Q: The target is D,D-heptose 1,7-bisphosphate phosphatase from Paenibacillus, with this sequence: MTTYDYPPIQAIFIDRDGTIGGTDEIRYPGELELYHGVEESIRKLSGQGIQLFGFTNQPGITNGKSTIKAFQQEMRLFGIEHTYVCPHPAEAQCECRKPRPTMLKQAALEHDLNLERCIVIGDRWSDMTAARAAGCLCILVLTGAGIESLEENRTRWEALEADFLATDFNAAVQWILQIREKPIEDIIIRQACAEDAPRLLELHRALDRESTYMLYNPGERKTTLGGQARFIDQLKATSNSSIWIAEHRGKIIGHLTVIGGTAERIRHRASIVIGIRQAHTGQGIGKKLMSAMEEWRSTADITRLELTVMSHDYNAIALYHKVGFKQEGIKPKSLLVNGTYVDEFIMGKLYEDNNKSSLTL

The starting design is an 82-residue minibinder: DEDFLSLEEATDALKGVKDKEAFKELIKKLMKKTDDEEDKDVFQFFLDFFNSSGHGSGFMFAVFIDFFANLLEDIYKRRKKR

Folding the sequences together gives this model.
């Protein structure tokens, strides 16, 4: 289990194209338009004494389209004093091109950096892969190729994940500044909204990798960001359904999903699922999610919660008992998992109805 | 239009759904019968969500099917607006 305070940040490695400006296409020096607010964000980082490095693949240099010096001079104008540039095309199979960590390790040697105290910010799967191989923290921005990195290219870094998903460079900087200013220890419990879809989908992918019950292999989930966002909106369109999330330092680490009955005779019933990252189990997060949902459920007119659970998922069963669920039955041979039949327990929790709907017949 | 199950056909198929495998087959059939990418995204989400309830927990089947039937009605209404 890895629950750590982030160390004081020594340096940040900043990708160029699609991260601070332009598109996911290469823009040569003189052609890159910075995104709004990037210069101010760079100044905020420098003002905190954080060393800033550029970190970019520029294959056009080998074809004479520009020079390493030109990129370095441009980045200095943006406030980034040192920039590491790979000039080679992908087919050259050089030692320096991302996803290789070589440029990060070279910077660490030359500038006496502890890479565990460094962050990489980029829009591509190759930035994330290079960061992890070097032992850096990593932030994926959703500008440039960021969405593609979470969708079409997610398989290229399937076993890895970013430390933070930022909507843009400015959001990444804001997250970094919060860590430096004394980390907030609180777990934030709140209802999800459609904008949570990237982080929530990444939670589900992580739970797929961590699940000992292996209903999905890594990579089998084909949900798109749009599909995830639409589901959140669909649930919230009803009065008795929603998704609660547990958030720690901007990362979604757990969820509780509630699906209420829509037909009148079952509208008082809701079914739930809880999923929590393995690194955050045993910290009472399941109880916090349940408590937040239970405060809401009375306003949603829910008087019965229900679920099924695999009979050998002892941790989940223990949680449900702890939060007041009782076993109501067994579904023998309910699932066939990898050639083995699995029983499921039926569990329910009832609430008193303060409405006088109970009938005295 | 011709690749689209009628509401009645989709409702009849739901009546026959008795377990998770039957539900998965229904979703695959619905995906095969539509060329609307947004509808396919929704159906794909339900395949993934229904199968990945996390840590061995799951939704009660009857409540989930009720929710899905309501979703099908919304999809049919949206298609008629086109």
């Amino acid at each position: 289990m890895t629950t750590y305070d982030y160390p004081p940040i020594q340096a940040i490695f900043i990708d160029r194209d699609g991260t601070i400006g332009g598109t996911d296409e290469i823009r040569y020096p003189g052609e890159l338009e910075l995104y709004h607010g990037v210069e101010e964000s760079i100044r905020k980082l420098s003002g905190q004494g954080i060393q800033l490095f550029g970190f970019t693949n520029q294959p056009g240099i080998t074809n004479g389209k520009s020079t390493i010096k030109a990129f370095q001079q441009e980045m200095r104008l943006f406030g980034i004093e040192h920039t590491y540039v790979c000039p080679h095309p992908a087919e050259a199979q050089c030692e320096c091109r991302k996803p290789r960590p070589t440029m990060l390790k070279q910077a660490a040697l030359e500038h006496d950096l502890n890479l565990e105290r460094c962050i990489v910010i980029g829009d591509r799967w190759s930035d994330m892969t290079a960061a992890r191989a070097a032992g850096c923290l990593c932030i994926l921005v959703l500008t440039g190729a960021g969405i593609e990195s979470l969708e079409e290219n997610r398989t290229r870094w399937e076993a890895l994940e970013a430390d933070f998903l930022a909507t843009d460079f400015n959001a990444a900087v804001q997250w970094i500044l919060q860590i430096r200013e004394k980390p907030i220890e609180d777990i934030i419990i709140r209802q999800a909204c459609a904008e949570d879809a990237p982080r929530l989908l990444e939670l589900h992918r992580a739970l797929d990798r961590e699940s000992t019950y292996m209903l999905y292999n890594p990579g089998e989930r084909k949900t798109t960001l749009g599909g995830q966002a639409r589901f959140i909106d669909q649930l919230k369109a009803t009065s008795n359904s929603s998704i609660w999330i547990a958030e720690h330092r901007g990362k979604i680490i757990g969820h509780l999903t509630v699906i209420g009955g829509t037909a009148e005779r079952i509208r008082h019933r809701a079914s739930i699922v809880i999923g929590i990252r393995q690194a955050h189990t045993g910290q009472g997060i399941g109880k916090k999610l349940m408590s937040a949902m239970e405060e809401w459920r009375s306003t949603a007119d829910i008087t019965r919660l229900e679920l099924t659970v695999m009979s050998h998922d002892y941790n989940a069963i223990a949680l449900y008992h702890k939060v007041g669920f009782k076993q109501e039955g067994i579904k023998p041979k309910s699932l066939l998992v990898n050639g083995t039949y699995v029983d499921e327990f039926i569990m329910g929790k009832l609430y008193e109805d303060n409405n006088k709907s109970s009938l005295t017949l | 239009d011709e690749d689209f199950l009628s509401l009645e056909e989709a409702t009849d198929a739901l009546k026959g759904v008795k377990d998770k495998e039957a539900f998965k087959e229904l979703i695959k059939k619905l995906m095969k019968k539509t060329d609307d990418e947004e509808d396919k995204d929704v159906f794909q989400f339900f395949l993934d969500f229904f199968n990945s309830s996390g840590h061995g927990s799951g939704f009660m089947f009857a409540v989930f099917i009720d929710f899905f039937a309501n979703l099908l009605e919304d999809i049919y209404k949206r298609r008629k607006k086109r």

What is the site like?

A: It spans helices, strands and loops of the target, mixing hydrophobic and polar groups. All structures and binding effects here are computed predictions, not experimental findings. Residues numbered above 82 are the target's; the others discussed, including every mutation, are the binder's. Each mutant is compared with its parent, the best design so far.

Q: What happens with Asp41Lys/Phe59Leu?

A: Asp41, in helix 3, forms a salt bridge with Arg230, while Phe59, in the following loop, lies on strand residues including Ile259 and Val273. The mutant scores below the parent and cannot be placed reliably. Reversing the charge beside an arginine and shrinking a hydrophobic contact could each contribute.

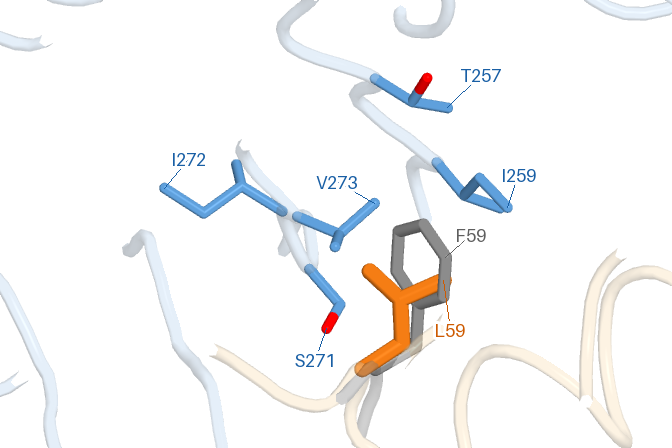
Phe59Leu, with the old side chain gray, the new one orange, and target residues including Ile259 and Val273 blue. The close-ups each come from a single predicted structure, whose polar contacts are dashed; some don't hold up in repeat predictions, and the text doesn't count them.

Q: And Leu47Lys/Ser52Ala/Phe67Ile?

A: In helix 3, Leu47 has no consistent target contact and Ser52 hydrogen-bonds to Arg221. Phe67, in helix 4, rests against Gln234, Leu235 and Ile259. The result is a large predicted loss, with no dependable binding geometry. Isoleucine may not fill the ring's space, though the other mutations could share the blame.

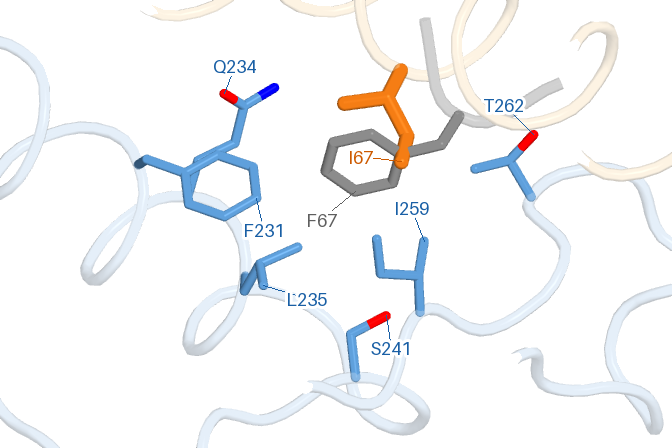
Phe67Ile beside target residues Phe231, Gln234, Leu235 and Ile259.

Q: How does Glu38His/Phe67Ile fare?

A: Glu38, in helix 3, leans on Arg230, and Phe67 covers the patch just described. Predicted affinity is far lower, and the binder's placement is uncertain. Two large losses sharing Phe67Ile suggest that the ring matters, although neither isolates it.

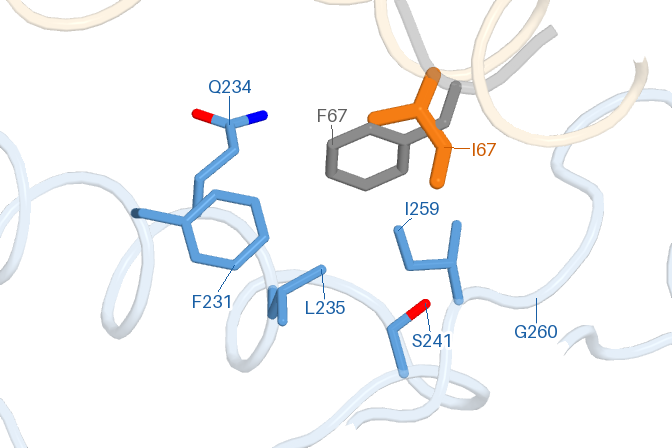
Phe67Ile laid onto the parent's pose, near target residues Gln234, Leu235 and Ile259.

Q: What about Phe59Ala/Leu71Phe?

A: Phe59 covers the target's strands, and Leu71, in helix 4, touches Gln234. This pair is expected to hurt. Phe71 still meets Gln234, but Ala59 contacts Leu307 and Thr308 instead of the original patch, and Asp66 loses its hydrogen bonds to Thr262 and Ala263. As with leucine, a smaller residue at 59 may anchor the loop less well.

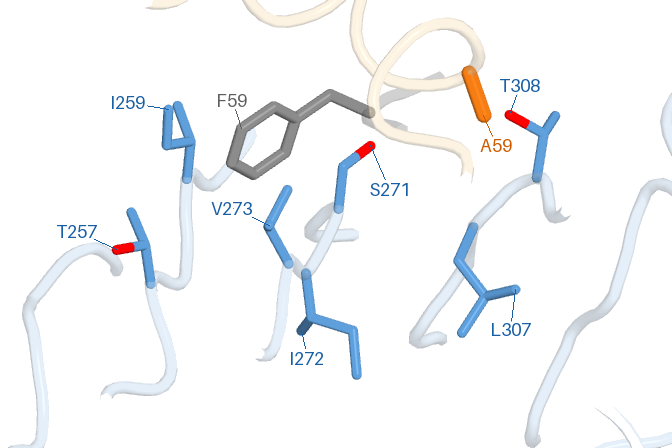
Phe59Ala with target residues Ile259, Val273, Leu307 and Thr308.

Q: What does Asp48Tyr/Gly56Tyr do?

A: Asp48, in helix 3, hydrogen-bonds to Tyr216, Thr223 and the backbone of Lys222 and Thr223. The backbone of loop residue Gly56 bonds to Met310 and Asp313. The mutant scores far below the parent, and no clear arrangement emerges. Bulky rings plausibly crowd one or both of these close polar contacts.

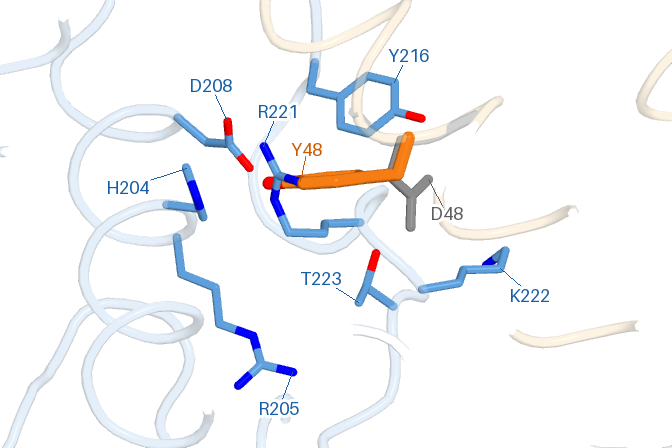
Asp48Tyr superimposed on the parent's pose, among target residues Tyr216, Arg221, Lys222 and Thr223.

Q: And Phe64Tyr/Asp74Pro?

A: Both sit in helix 4, where Phe64 contacts Ile259 and Asp74 only grazes Gln234. The combination is predicted to destabilize the complex, and its contacts cannot be trusted. Proline may disrupt the helix, or tyrosine's hydroxyl may sit poorly against a hydrophobic neighbor.

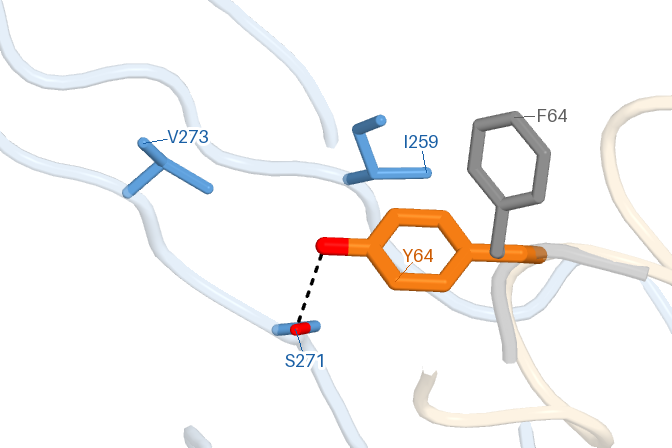
Phe64Tyr near target residues Ile259, Ser271 and Val273.

Q: How about Gly56Asn/Asp66Gly?

A: Gly56 makes its backbone bonds to Met310 and Asp313, while Asp66, in helix 4, hydrogen-bonds to the target loop at Thr262 and Ala263. Predicted affinity is lower, with no settled pose. Glycine removes the carboxylate and may loosen the helix, while asparagine may suit the binder's loop less well than glycine.

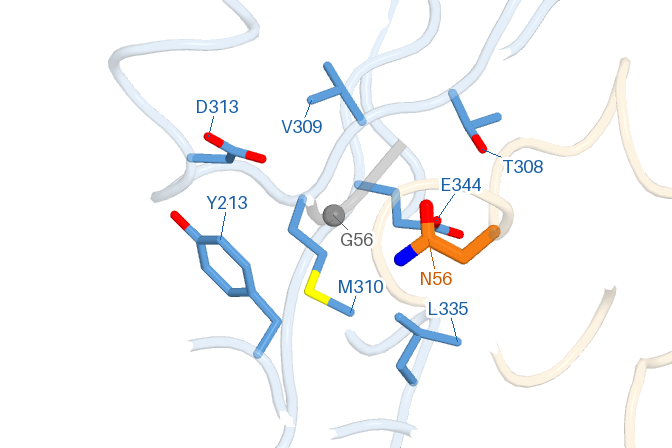
Gly56Asn laid onto the parent's pose, beside target residues Thr308, Met310 and Asp313.

Q: What comes of Asp48Ile/Ser57Asp?

A: Asp48 has its polar network around Thr223, and loop residue Ser57 hydrogen-bonds to Tyr320. A large predicted loss follows, leaving the starting design as the parent. The new geometry is unclear, but isoleucine's side chain cannot accept hydrogen bonds, and the added charge at 57 may also be costly.

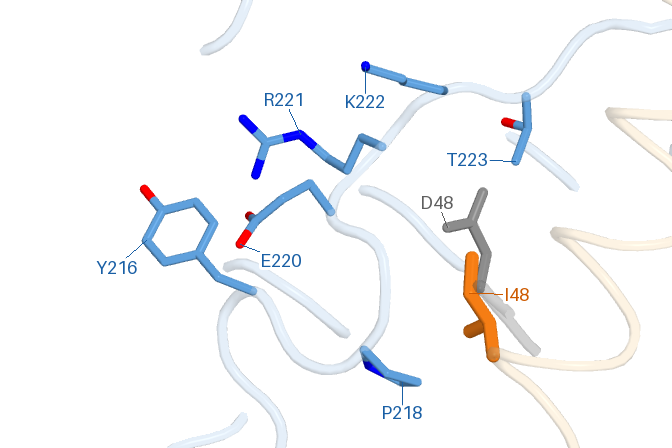
Asp48Ile with target residues Tyr216, Arg221, Lys222 and Thr223.

Q: And Asp48Gln/Ser53Trp?

A: Asp48 holds that same network, whereas Ser53, also in helix 3, has no lasting contact. This mutant scores above the parent and replaces it. Gln48 keeps hydrogen bonds with Tyr216 and Lys222, and Trp53 lies across strand residues including Thr257, Ile259 and Val273. The binder shifts, separating Phe46 from Phe231. Tryptophan may help by burying hydrophobic surface while glutamine preserves some polar bonding, but their effects are not separated.

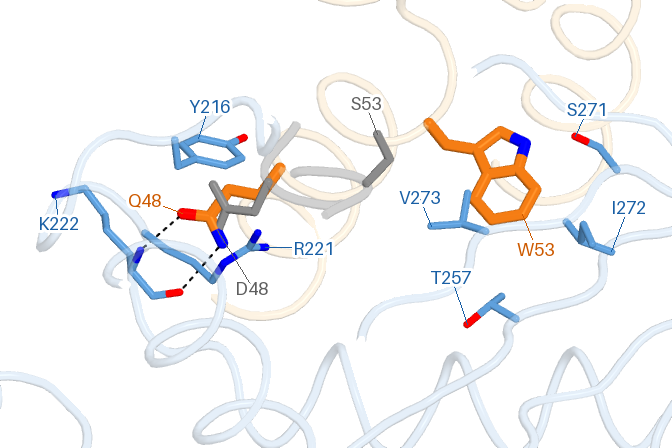
Asp48Gln/Ser53Trp with target residues Tyr216, Lys222, Thr257 and Val273.

Q: How does Asp1Met/Phe45Ala/Gln48Asp compare?

A: Asp1 makes no regular contact. Phe45, in helix 3, touches Thr224, Gly227, Gln228 and Phe231, and Gln48 bonds to Tyr216 and Lys222. This is a predicted gain, so all three mutations carry forward.

Met1 stays free, Ala45 sits against Gly227, and the restored Asp48 recovers its bonds to Thr223. The binder shifts again, bringing Phe46 onto Phe231 and Phe49 onto Thr257. Aspartate probably fits this loop better, and a small residue at 45 may let the helices settle together.

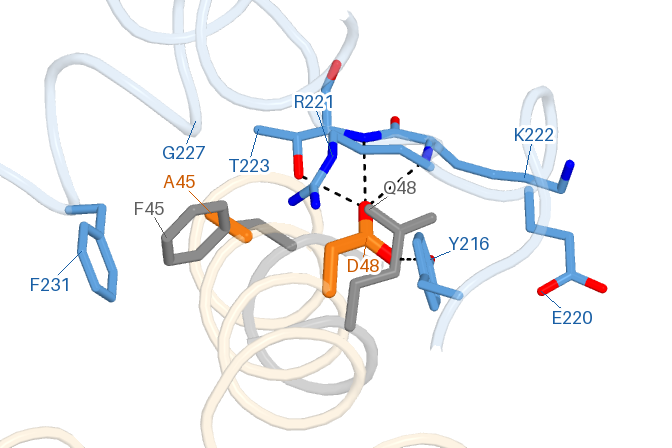
Gln48Asp and Phe45Ala with target residues Tyr216, Thr223, Gly227 and Phe231.

Q: What about Val42Leu/His55Gln?

A: Val42, in helix 3, touches Arg230. Loop residue His55 contacts Leu215 and bonds through its backbone to Thr308. Predicted affinity is higher, making this the new parent. Leu42 reaches Phe231 and Gln234 as well as Arg230, Gln55 stays against Leu215, and Asp66 gains contacts with Ala263 and Ile266. Leucine's longer reach is a plausible cause, though Gln55 may contribute.

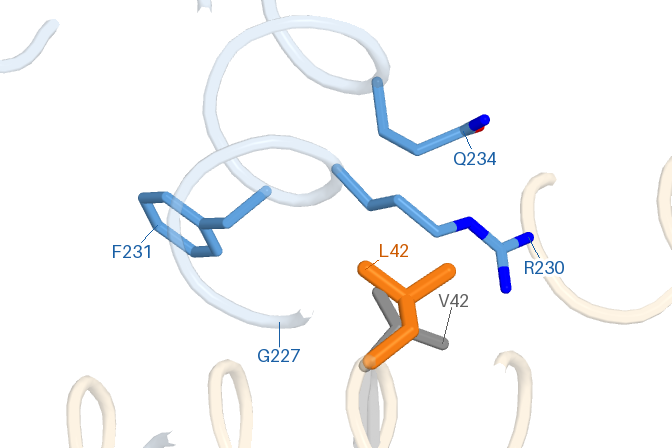
Val42Leu beside target residues Arg230, Phe231 and Gln234.

Q: And Leu47Ile/Val63Phe/Asn70Arg?

A: Leu47 has no stable partner. In helix 4, Val63 meets Ile259 and Gly260, and Asn70 meets Thr262. The mutant scores about level with the parent, which stays. Ile47 remains unengaged, Phe63 extends to residues including Arg269 and Glu306, and Arg70 touches Thr238. Asp66 loses its Ala263 bond and Ile266 contact, perhaps offsetting the added packing.

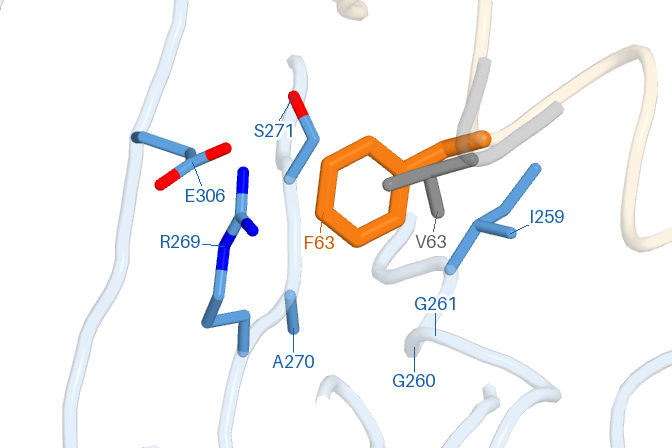
Val63Phe among target residues Ile259, Gly260, Arg269 and Glu306.

Q: What does Trp53Thr/Ala62Glu do?

A: Trp53 now occupies a pocket that includes His204, Leu207, Met214 and Val273, while Ala62, in helix 4, has no persistent contact. Predicted affinity is essentially unchanged, and neither mutation is kept. Thr53 touches only Val273, and Glu62 forms a salt bridge with Arg269. Either the bridge compensates, or the tryptophan contributes less than its contacts suggest.

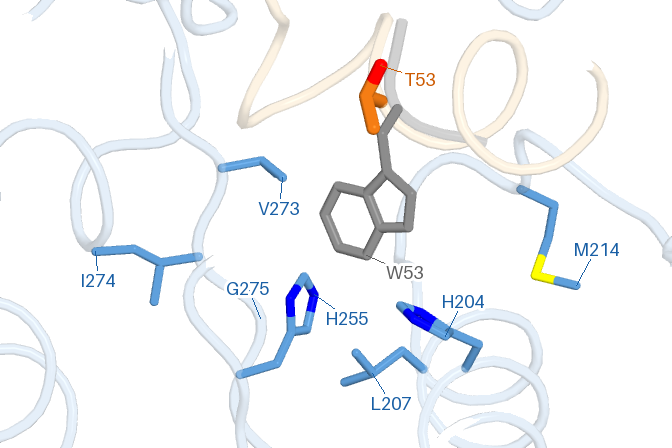
Trp53Thr with target residues His204, Leu207, Met214 and Val273.

Q: How does Glu2Met/Gly56Ser fare?

A: Glu2 does not engage the target, and Gly56 now bonds through its backbone to Thr308. The pair is predicted to destabilize the complex. Neither new residue holds a contact, and Gly58 also loses its backbone bond to Thr308. Gly56Ser is the likelier cause: together with the tyrosine and asparagine mutants, it suggests that this loop needs glycine's small size or backbone freedom.

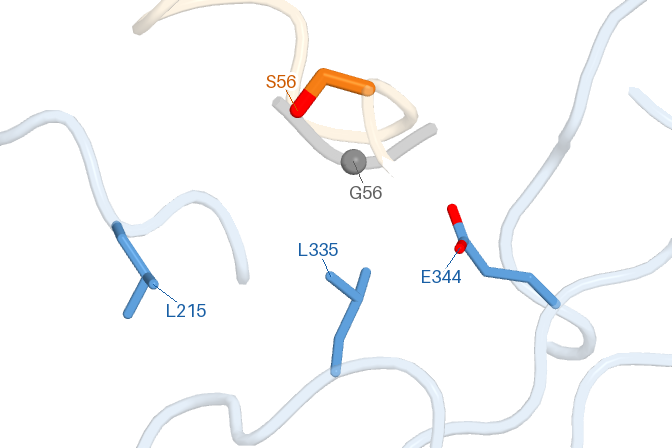
Gly56Ser near target residues Leu215, Leu335 and Glu344.

Q: And Trp53Thr/Met60Phe?

A: Trp53 fills its pocket, while loop residue Met60 touches Glu306 and makes a backbone hydrogen bond to Ser271. There is no clear predicted gain or loss, so the parent stands. Thr53 again keeps only Val273, and Phe60 merely brushes Ser271. Phe67 gains a contact with Gln234, but others disappear, including Gly58's bond to Thr308. The contacts do not explain this tolerance, though tryptophan again appears replaceable.

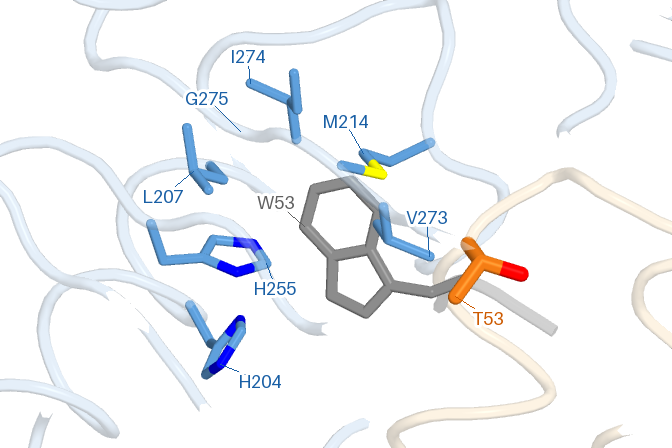
Trp53Thr beside target residues Met214, His255, Val273 and Ile274.

Q: What about Asn51Gly/Ser52Gly?

A: Near the end of helix 3, Asn51 rests on Tyr216 and Ser52 hydrogen-bonds to Arg221. The change is expected neither to help nor to hurt, and is not kept. Gly51 scarcely reaches Leu215 and Tyr216, but Gly52 bonds to Leu215's backbone, and Asp48's backbone bonds to Arg221. These may make up for the lost side chains.

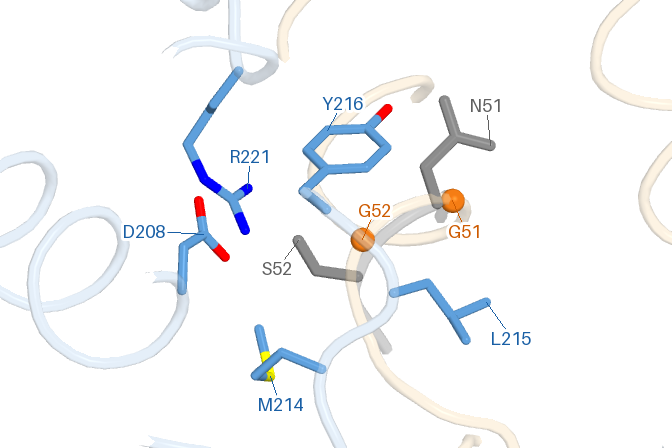
Asn51Gly/Ser52Gly with target residues Leu215, Tyr216 and Arg221.

Q: Which design is best overall?

A: The one carrying Asp1Met/Val42Leu/Phe45Ala/Ser53Trp/His55Gln, with Asp48 restored. Its predicted affinity is far higher than the starting design's, and its interface is modelled with confidence.

Its sequence is: MEDFLSLEEATDALKGVKDKEAFKELIKKLMKKTDDEEDKDLFQAFLDFFNSWGQGSGFMFAVFIDFFANLLEDIYKRRKKR

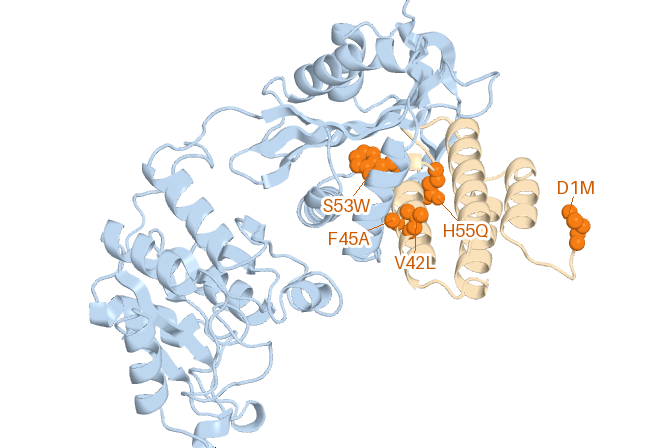
The final complex, with the target pale blue, the binder pale orange, and side chains that differ from the start as orange spheres.

Q: What does this target want from a binder?

A: The predictions favor a hydrophobic center flanked by polar anchors. Phe46, Phe49, Phe59 and Phe67 cover the surface around the target's Phe231, Leu235, Ile259 and Val273, while Asp48 and Asp66 hydrogen-bond to the loops around Thr223 and Thr262. Gly56 and Gly58 bring the binder's backbone against Thr308. Leucine at 42 and alanine at 45 appear to suit the facing target helix, although each arrives alongside other mutations. Position 53 accommodates tryptophan or threonine, and extra bulk at 63 brings no evident benefit.

The predictions disfavor smaller aliphatic residues at 59 or 67, tyrosine or isoleucine at 48, and replacing glycine at 56. Lysine at 41 and helix-breaking residues in helix 4 are also suspect. Because all of these come from combined mutations, the patterns that recur deserve the most weight.